Client: The target is a hemerythrin family protein from Treponema: MSEIKGFEWEDSLSVGYNTIDLHHKKLLTIMGQFKDLFDLPQEEYKLKIGKILKNLSDYTYYHFEEEEKVMKEYGYPYLKEHAEIHKSFIKKIREAIVPLASGNIETGLQFYDFLGRWLVEHIAGADHDWAEYIHKEHPEAQF

The starting binder is a nanobody: DVQLVESGGGLVQPGGSLRLSCAASESLLRIGSMAWYRQGPGEQRELVAVISILGKTYYADSVKGRFTISRDNAKNMVYLLMSNLRPEDTAVYYCNRLLIAPWGQGTQVTVSS

Modelled complex:
Amino acid sequence: MSEIKGFEWEDSLSVGYNTIDLHHKKLLTIMGQFKDLFDLPQEEYKLKIGKILKNLSDYTYYHFEEEEKVMKEYGYPYLKEHAEIHKSFIKKIREAIVPLASGNIETGLQFYDFLGRWLVEHIAGADHDWAEYIHKEHPEAQF
Amino acid sequence: DVQLVESGGGLVQPGGSLRLSCAASESLLRIGSMAWYRQGPGEQRELVAVISILGKTYYADSVKGRFTISRDNAKNMVYLLMSNLRPEDTAVYYCNRLLIAPWGQGTQVTVSS
Repeated sequence: MSEIKGFEWEDSLSVGYNTIDLHHKKLLTIMGQFKDLFDLPQEEYKLKIGKILKNLSDYTYYHFEEEEKVMKEYGYPYLKEHAEIHKSFIKKIREAIVPLASGNIETGLQFYDFLGRWLVEHIAGADHDWAEYIHKEHPEAQF
Repeated sequence: DVQLVESGGGLVQPGGSLRLSCAASESLLRIGSMAWYRQGPGEQRELVAVISILGKTYYADSVKGRFTISRDNAKNMVYLLMSNLRPEDTAVYYCNRLLIAPWGQGTQVTVSS
């Protein structure tokens, strides 16, 4: 059977801010929906992949905007660098939508693996950098 | 701008232990979160572990319970203590500032009977 790697929430990914943790959980839920497509027949996969990619793109953009608002509100010094990383990732997702919607399952699986690895690395690392800054400099902050 | 130098690799038998070191050319407090990655023969580079400025850790499933990442901010060092090593842990190991810093040369770990 399929041994495709899952990208699931675990508590070590928490940045300590509830709203952003919920966004991260939702992103991983969408990745699970993407993963589920690879068990489908090719014709059903083609019918569903476009909606999953669009949903992923839209939610990622929304989440990155909300994260950047928080970084700006609390004066995170490296917001511009972090935002450029976000911009680059969004561009990769949006450029992949049309080719992947018309492609086969194997091409979709390669992109799924890239996305999942990127998300987990970004959440576990770069997102903790801004969150730990806010915790230190603004210990009463809640969101 | 940031230079990262990995060391401590070597040849070890299955079940053995090694401690990898990563020396940073800048303050780790300024750099932020640090990570170890590895790349086995013919494989893509994969994340092994992450450590935040305040010491919060994340581990890939394949190494949980066997590897420990740590950092010494005063010495600008990041470490990876590897225990109960297996042949599939054979790889070149790299430290990095999470996709931002240039990759170093890495340090080879070979687990062979």

How does it sit on the target?

Consultant: All structures and outcomes here are computed predictions, not measurements. Numbering runs sequentially along each chain, without an antibody scheme.

The nanobody covers a mostly helical, acidic patch. In CDR1, Ser33 hydrogen-bonds to target Asp129 and the backbone of Gly125. In CDR2, Val50 rests on target Ala124, Tyr58 lies across target Glu10, Leu13, Val120 and Ala124, and Ser52 joins the backbone of Ile53 and Leu54 in hydrogen-bonding to target Glu132. CDR3 places Leu98 against target Gly125, while framework residues Tyr37 and Leu47 meet target Glu121.

Client: How does the mutant p.Ser33His/p.Leu54Val fare?

Consultant: It is far inferior to the starting design by the score. No reliable pose emerges. Histidine may be too large for the spot where serine bonds to target Gly125 and Asp129, but losing leucine's packing against Glu132 could also matter.

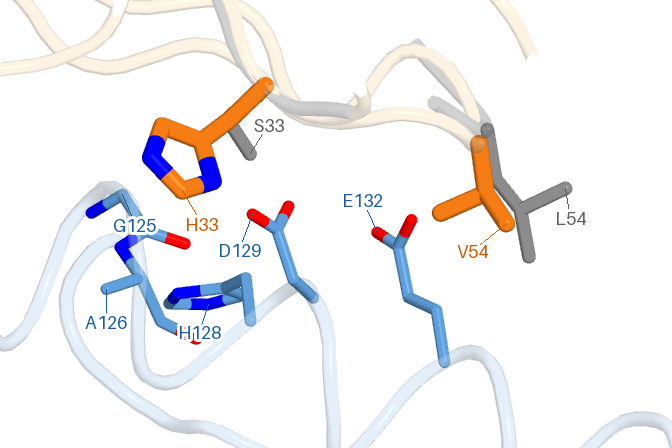
The mutant p.Ser33His/p.Leu54Val is overlaid on the earlier pose near target Gly125, Asp129 and Glu132, with old side chains gray, new ones orange and target residues blue. Throughout, dashed lines are the polar contacts of just the one model drawn; the text goes by what most predictions agree on, which may be fewer bonds.

Client: What about p.Thr57Ser/p.Tyr58Ser, in CDR2?

Consultant: By the score this is far inferior, and its placement is uncertain. Binder Thr57 only grazes target Ser12, whereas Tyr58 covers a largely hydrophobic patch. Losing the ring is the likelier cause, though the two replacements are not separated.

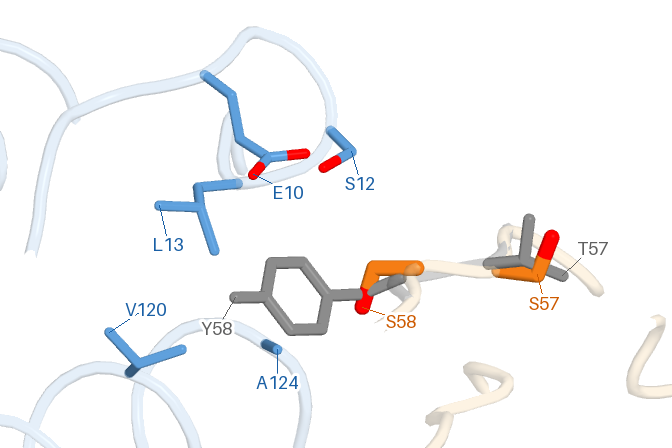
The mutant p.Thr57Ser/p.Tyr58Ser is laid onto the earlier pose beside target Ser12, Leu13 and Val120.

Client: And p.Ser52Gly/p.Tyr58Leu?

Consultant: Again far inferior by the score, with no dependable pose. Glycine removes the hydroxyl that bonds to target Glu132, and leucine offers Leu13 and Val120 less flat surface than tyrosine. Either could contribute.

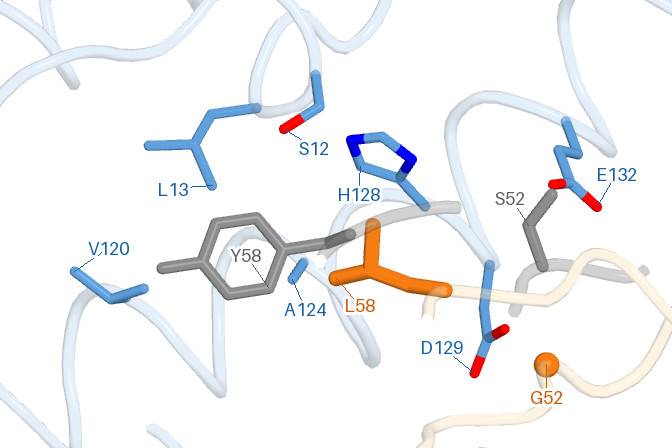
The replacements p.Ser52Gly/p.Tyr58Leu appear with target Leu13, Val120 and Glu132.

Client: What does p.Val50Lys/p.Ser52His do?

Consultant: It gives a far inferior mutant by the score. The new contacts cannot be established. Lysine plausibly forces a long, charged side chain against the methyl group of target Ala124, and histidine may not reproduce serine's bond to Glu132.

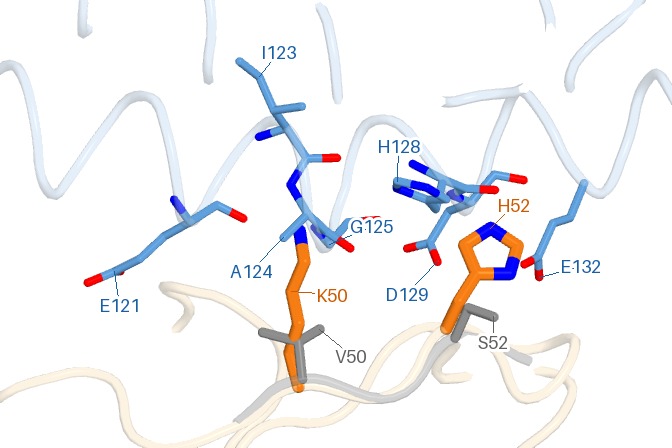
An overlay on the earlier pose shows p.Val50Lys/p.Ser52His near target Ala124, His128 and Glu132.

Client: How about p.Ser33Thr/p.Ser52Ile?

Consultant: That too is far inferior by the score, so the starting sequence remains the working design. The model finds no convincing arrangement. Threonine keeps a hydroxyl but may crowd target Gly125, while the isoleucine side chain cannot hydrogen-bond to Glu132.

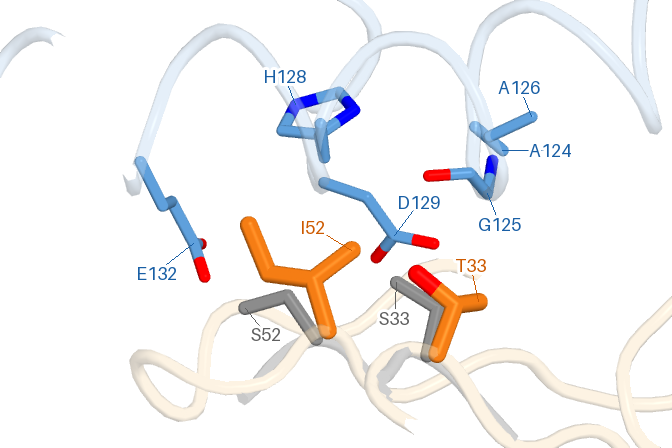
The mutant p.Ser33Thr/p.Ser52Ile is set on the earlier pose by target Gly125, Asp129 and Glu132.

Client: What happens with p.Ile53Val, in CDR2?

Consultant: It is superior by the score and becomes the working design. Both residues bond to target Glu132 through their backbone, which does not require a particular side chain. The contacts leave the gain unexplained.

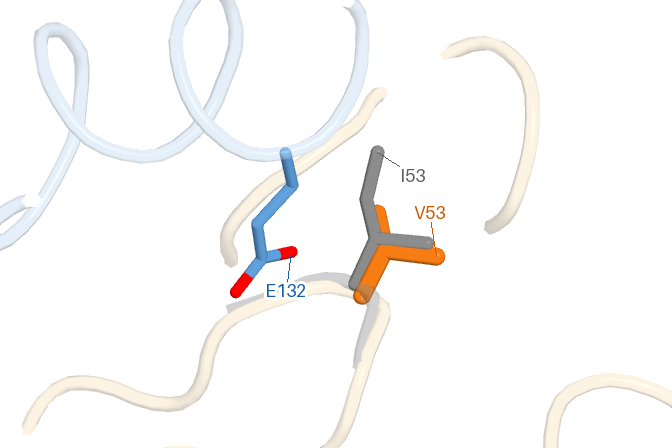
The replacement p.Ile53Val is shown beside target Glu132.

Client: And p.Leu54His/p.Tyr58Asn on that background?

Consultant: The score marks it far inferior. Without a trustworthy pose, I can only infer that small, polar asparagine covers target Leu13 and Val120 poorly. Histidine may also disturb the binder loop beside target Glu132.

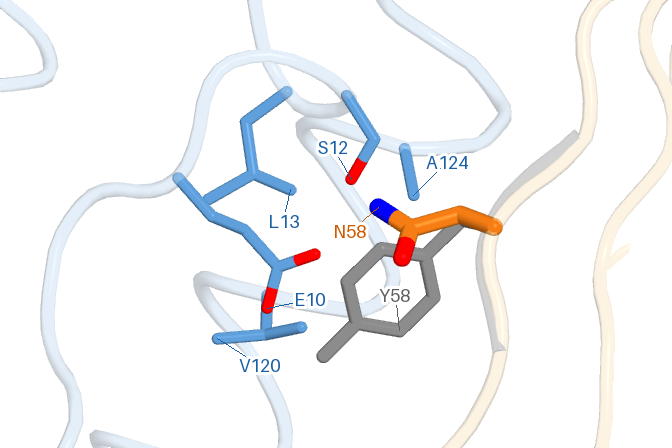
The replacement p.Tyr58Asn is overlaid on the earlier pose near target Leu13, Val120 and Ala124.

Client: What comes of p.Arg97Lys/p.Leu99Arg, in CDR3?

Consultant: This mutant is superior by the score, and both replacements carry forward. Neither original residue touches the target consistently, nor does the new Lys97. Arg99, however, lies against target Glu121 and forms a salt bridge with it. Binder Asp61 also gains a salt bridge to target Lys5. Pairing a positive charge with Glu121 is a plausible explanation, although no mutant isolates it.

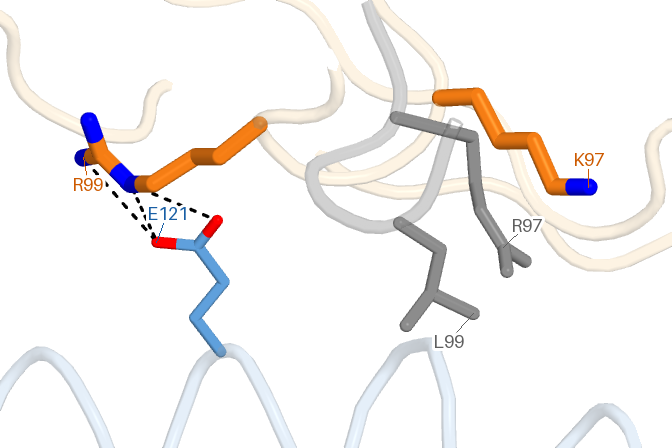
The replacements p.Arg97Lys/p.Leu99Arg appear with target Glu121, the old binder laid onto the new pose.

Client: How does p.Val53Tyr compare?

Consultant: It is about level by the score, so Val53 stays. In the working design, valine now only brushes target Glu132. Tyrosine restores the backbone hydrogen bond, without evident benefit.

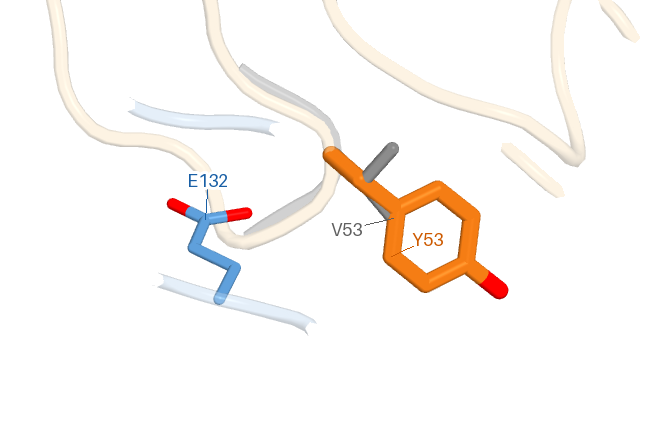
The replacement p.Val53Tyr is drawn next to target Glu132.

Client: What about p.Tyr58Met?

Consultant: Far inferior by the score. Methionine still touches target Val120 and Ala124 but gives up Glu10 and Leu13, and binder Val50 loses its contact with Ala124. A narrow, flexible chain seems unable to cover what the broad ring does.

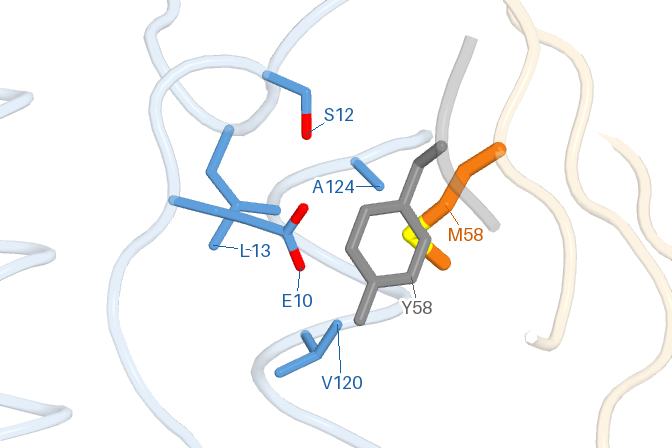
The replacement p.Tyr58Met is shown among target Glu10, Leu13, Val120 and Ala124.

Client: And p.Val53Tyr/p.Leu98Asp, spanning CDR2 and CDR3?

Consultant: The pair is superior by the score and enters the working design. Tyr53 regains the backbone bond to target Glu132. Where Leu98 simply rests on target Gly125 and Ala126, Asp98 touches Ala126 and hydrogen-bonds to its backbone. It sits near the like-charged target Asp129, but binder Lys97 now forms a salt bridge to that residue, perhaps offsetting the repulsion.

Elsewhere, binder Ile31 gains contact with target Tyr78, while binder Tyr37 and Asp61 lose their links to Glu121 and Lys5, respectively. Since p.Val53Tyr alone is neutral, the gain points to Asp98, by itself or together with Tyr53.

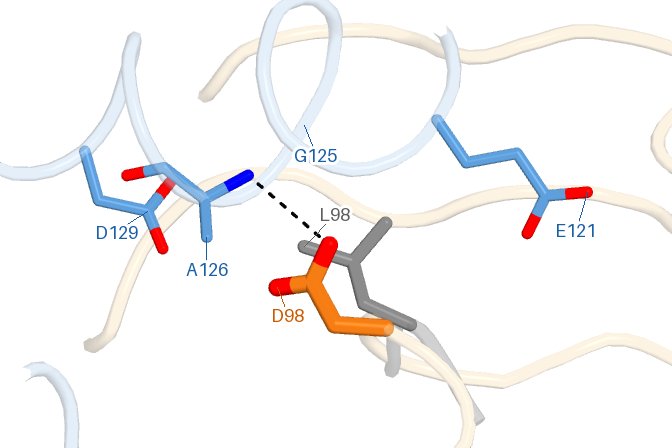
The replacement p.Leu98Asp appears with target Gly125, Ala126 and Asp129.

Client: What is the result for p.Val50Tyr?

Consultant: By the score it is far inferior, and no reliable pose is found. Valine fits against target Ala124 on the helix face, where there is probably too little room for an aromatic ring.

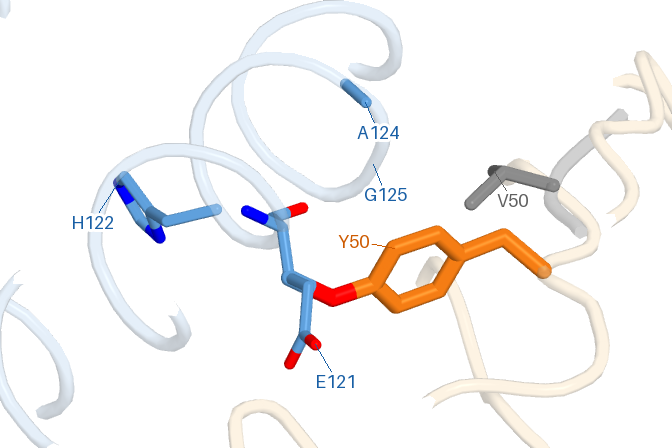
The replacement p.Val50Tyr is drawn near target Glu121, Ala124 and Gly125.

Client: How does p.Gly32Thr/p.Tyr53Arg, in CDR1 and CDR2, do?

Consultant: It is inferior by the score. Threonine, like glycine, hardly reaches target Asp129. Arg53 keeps the backbone bond to Glu132 but brings a positive charge near target Lys136, and binder Asp98 loses both its bond and its packing with Ala126. Repulsion or a shifted loop could be responsible.

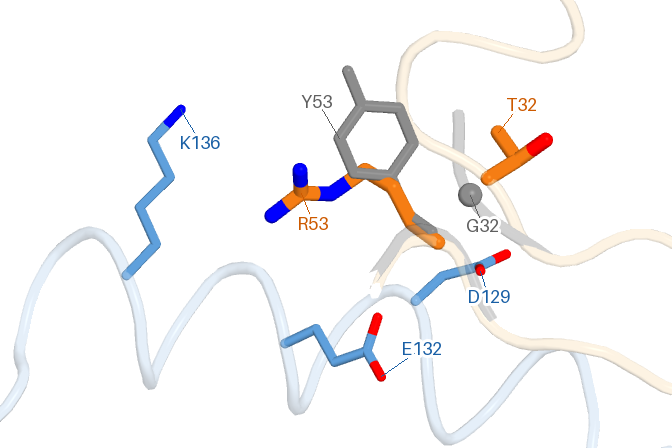
The replacements p.Gly32Thr/p.Tyr53Arg are shown with target Asp129, Glu132 and Lys136.

Client: And p.Gly32Pro?

Consultant: That mutant is far inferior by the score. Proline makes fuller contact with target Asp129, and binder Asp61 regains its salt bridge to Lys5, but Asp98 again loses its hydrogen bond to target Ala126. Both mutants at position 32 share that loss, suggesting that glycine's size or flexibility helps CDR3 settle.

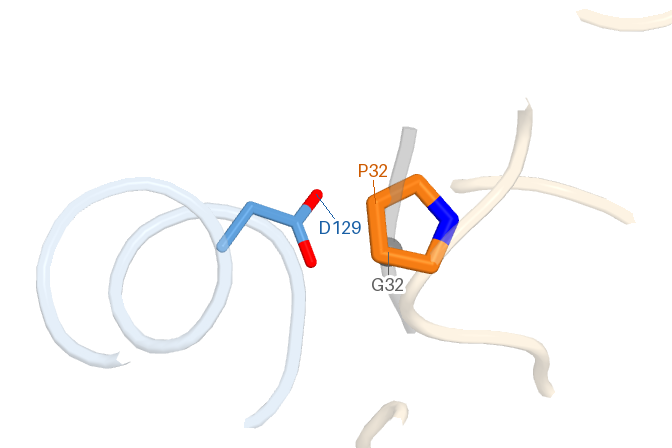
The replacement p.Gly32Pro appears beside target Asp129.

Client: What about p.Ser33Leu/p.Asp98Gly?

Consultant: The score puts it far below the working design, and its pose is unresolved. The replacements remove side chains that hydrogen-bond to target Gly125, Ala126 and Asp129, probably loosening the modelled hold on that helix. Their shares cannot be separated.

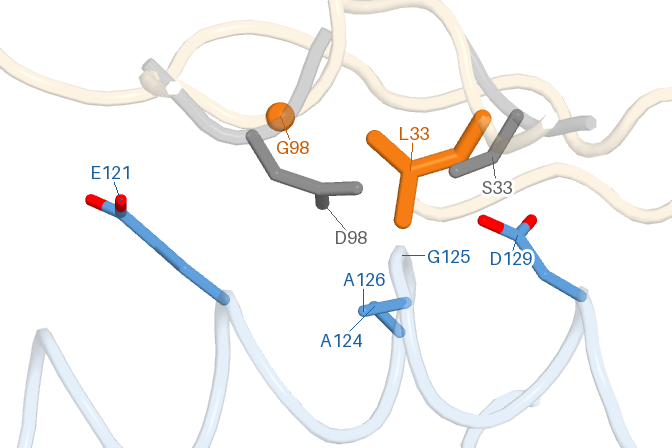
The mutant p.Ser33Leu/p.Asp98Gly is overlaid on the earlier pose near target Gly125, Ala126 and Asp129.

Client: How does p.Leu54Glu turn out?

Consultant: Essentially unchanged by the score, so Leu54 stays. Glutamate keeps the backbone bond and packing with target Glu132 despite their like charges. Binder Tyr37 and Asp61 recover contacts with target Glu121 and Lys5, while Asp98 parts from Ala126. These changes may cancel out.

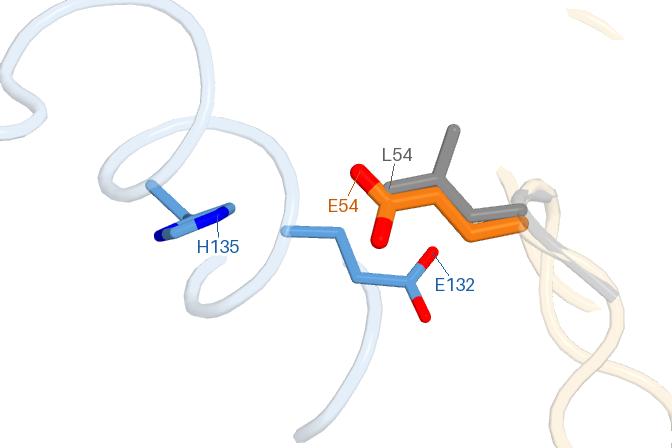
The replacement p.Leu54Glu is drawn with target Glu132 and His135.

Client: And p.Tyr58Leu on its own?

Consultant: It is inferior by the score, so Tyr58 stays. Leucine reaches the same target residues, Glu10, Leu13, Val120 and Ala124, but perhaps fits them less closely. Contacts also shift elsewhere: binder Ile31 loses target Tyr78 and Glu46 loses its salt bridge to target Arg117, while binder Tyr37 and Ser52 gain contacts with Glu121 and His128. No single cause stands out.

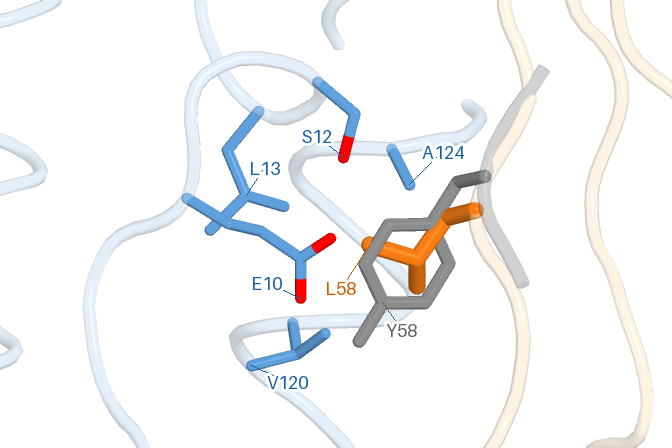
The replacement p.Tyr58Leu is shown against target Glu10, Leu13, Val120 and Ala124.

Client: Which design is best overall?

Consultant: The one carrying p.Ile53Tyr/p.Arg97Lys/p.Leu98Asp/p.Leu99Arg. It is far superior to the start by the score, and its interface is predicted with confidence. Its sequence is: DVQLVESGGGLVQPGGSLRLSCAASESLLRIGSMAWYRQGPGEQRELVAVISYLGKTYYADSVKGRFTISRDNAKNMVYLLMSNLRPEDTAVYYCNKDRIAPWGQGTQVTVSS

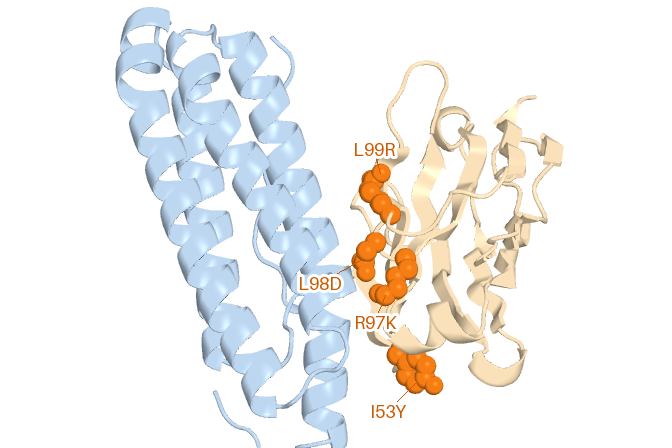
The whole final complex shows the target in pale blue and the binder in pale orange, with side chains that differ from the start as orange spheres.

Client: So what does this target want from a binder?

Consultant: The predictions favor a broad aromatic side chain at binder position 58, covering target Leu13, Val120 and Ala124, with compact, hydrophobic Val50 alongside. They favor glycine at 32 and small hydrogen-bonding serines at 33 and 52, facing target Asp129 and Glu132, although the evidence for the serines comes only from paired replacements.

In CDR3 they favor charged residues with specific partners: Lys97 with target Asp129, Arg99 with Glu121, and Asp98 with the backbone of Ala126. Binder positions 53 and 54 bond to target Glu132 through their backbone and appear more tolerant.

The changes to avoid, by these predictions, are removing the ring at 58, adding bulk at 50 and placing proline at 32. Larger side chains at 33 or 52, and a positive charge at 53 near target Lys136, are also suspect, with less certainty.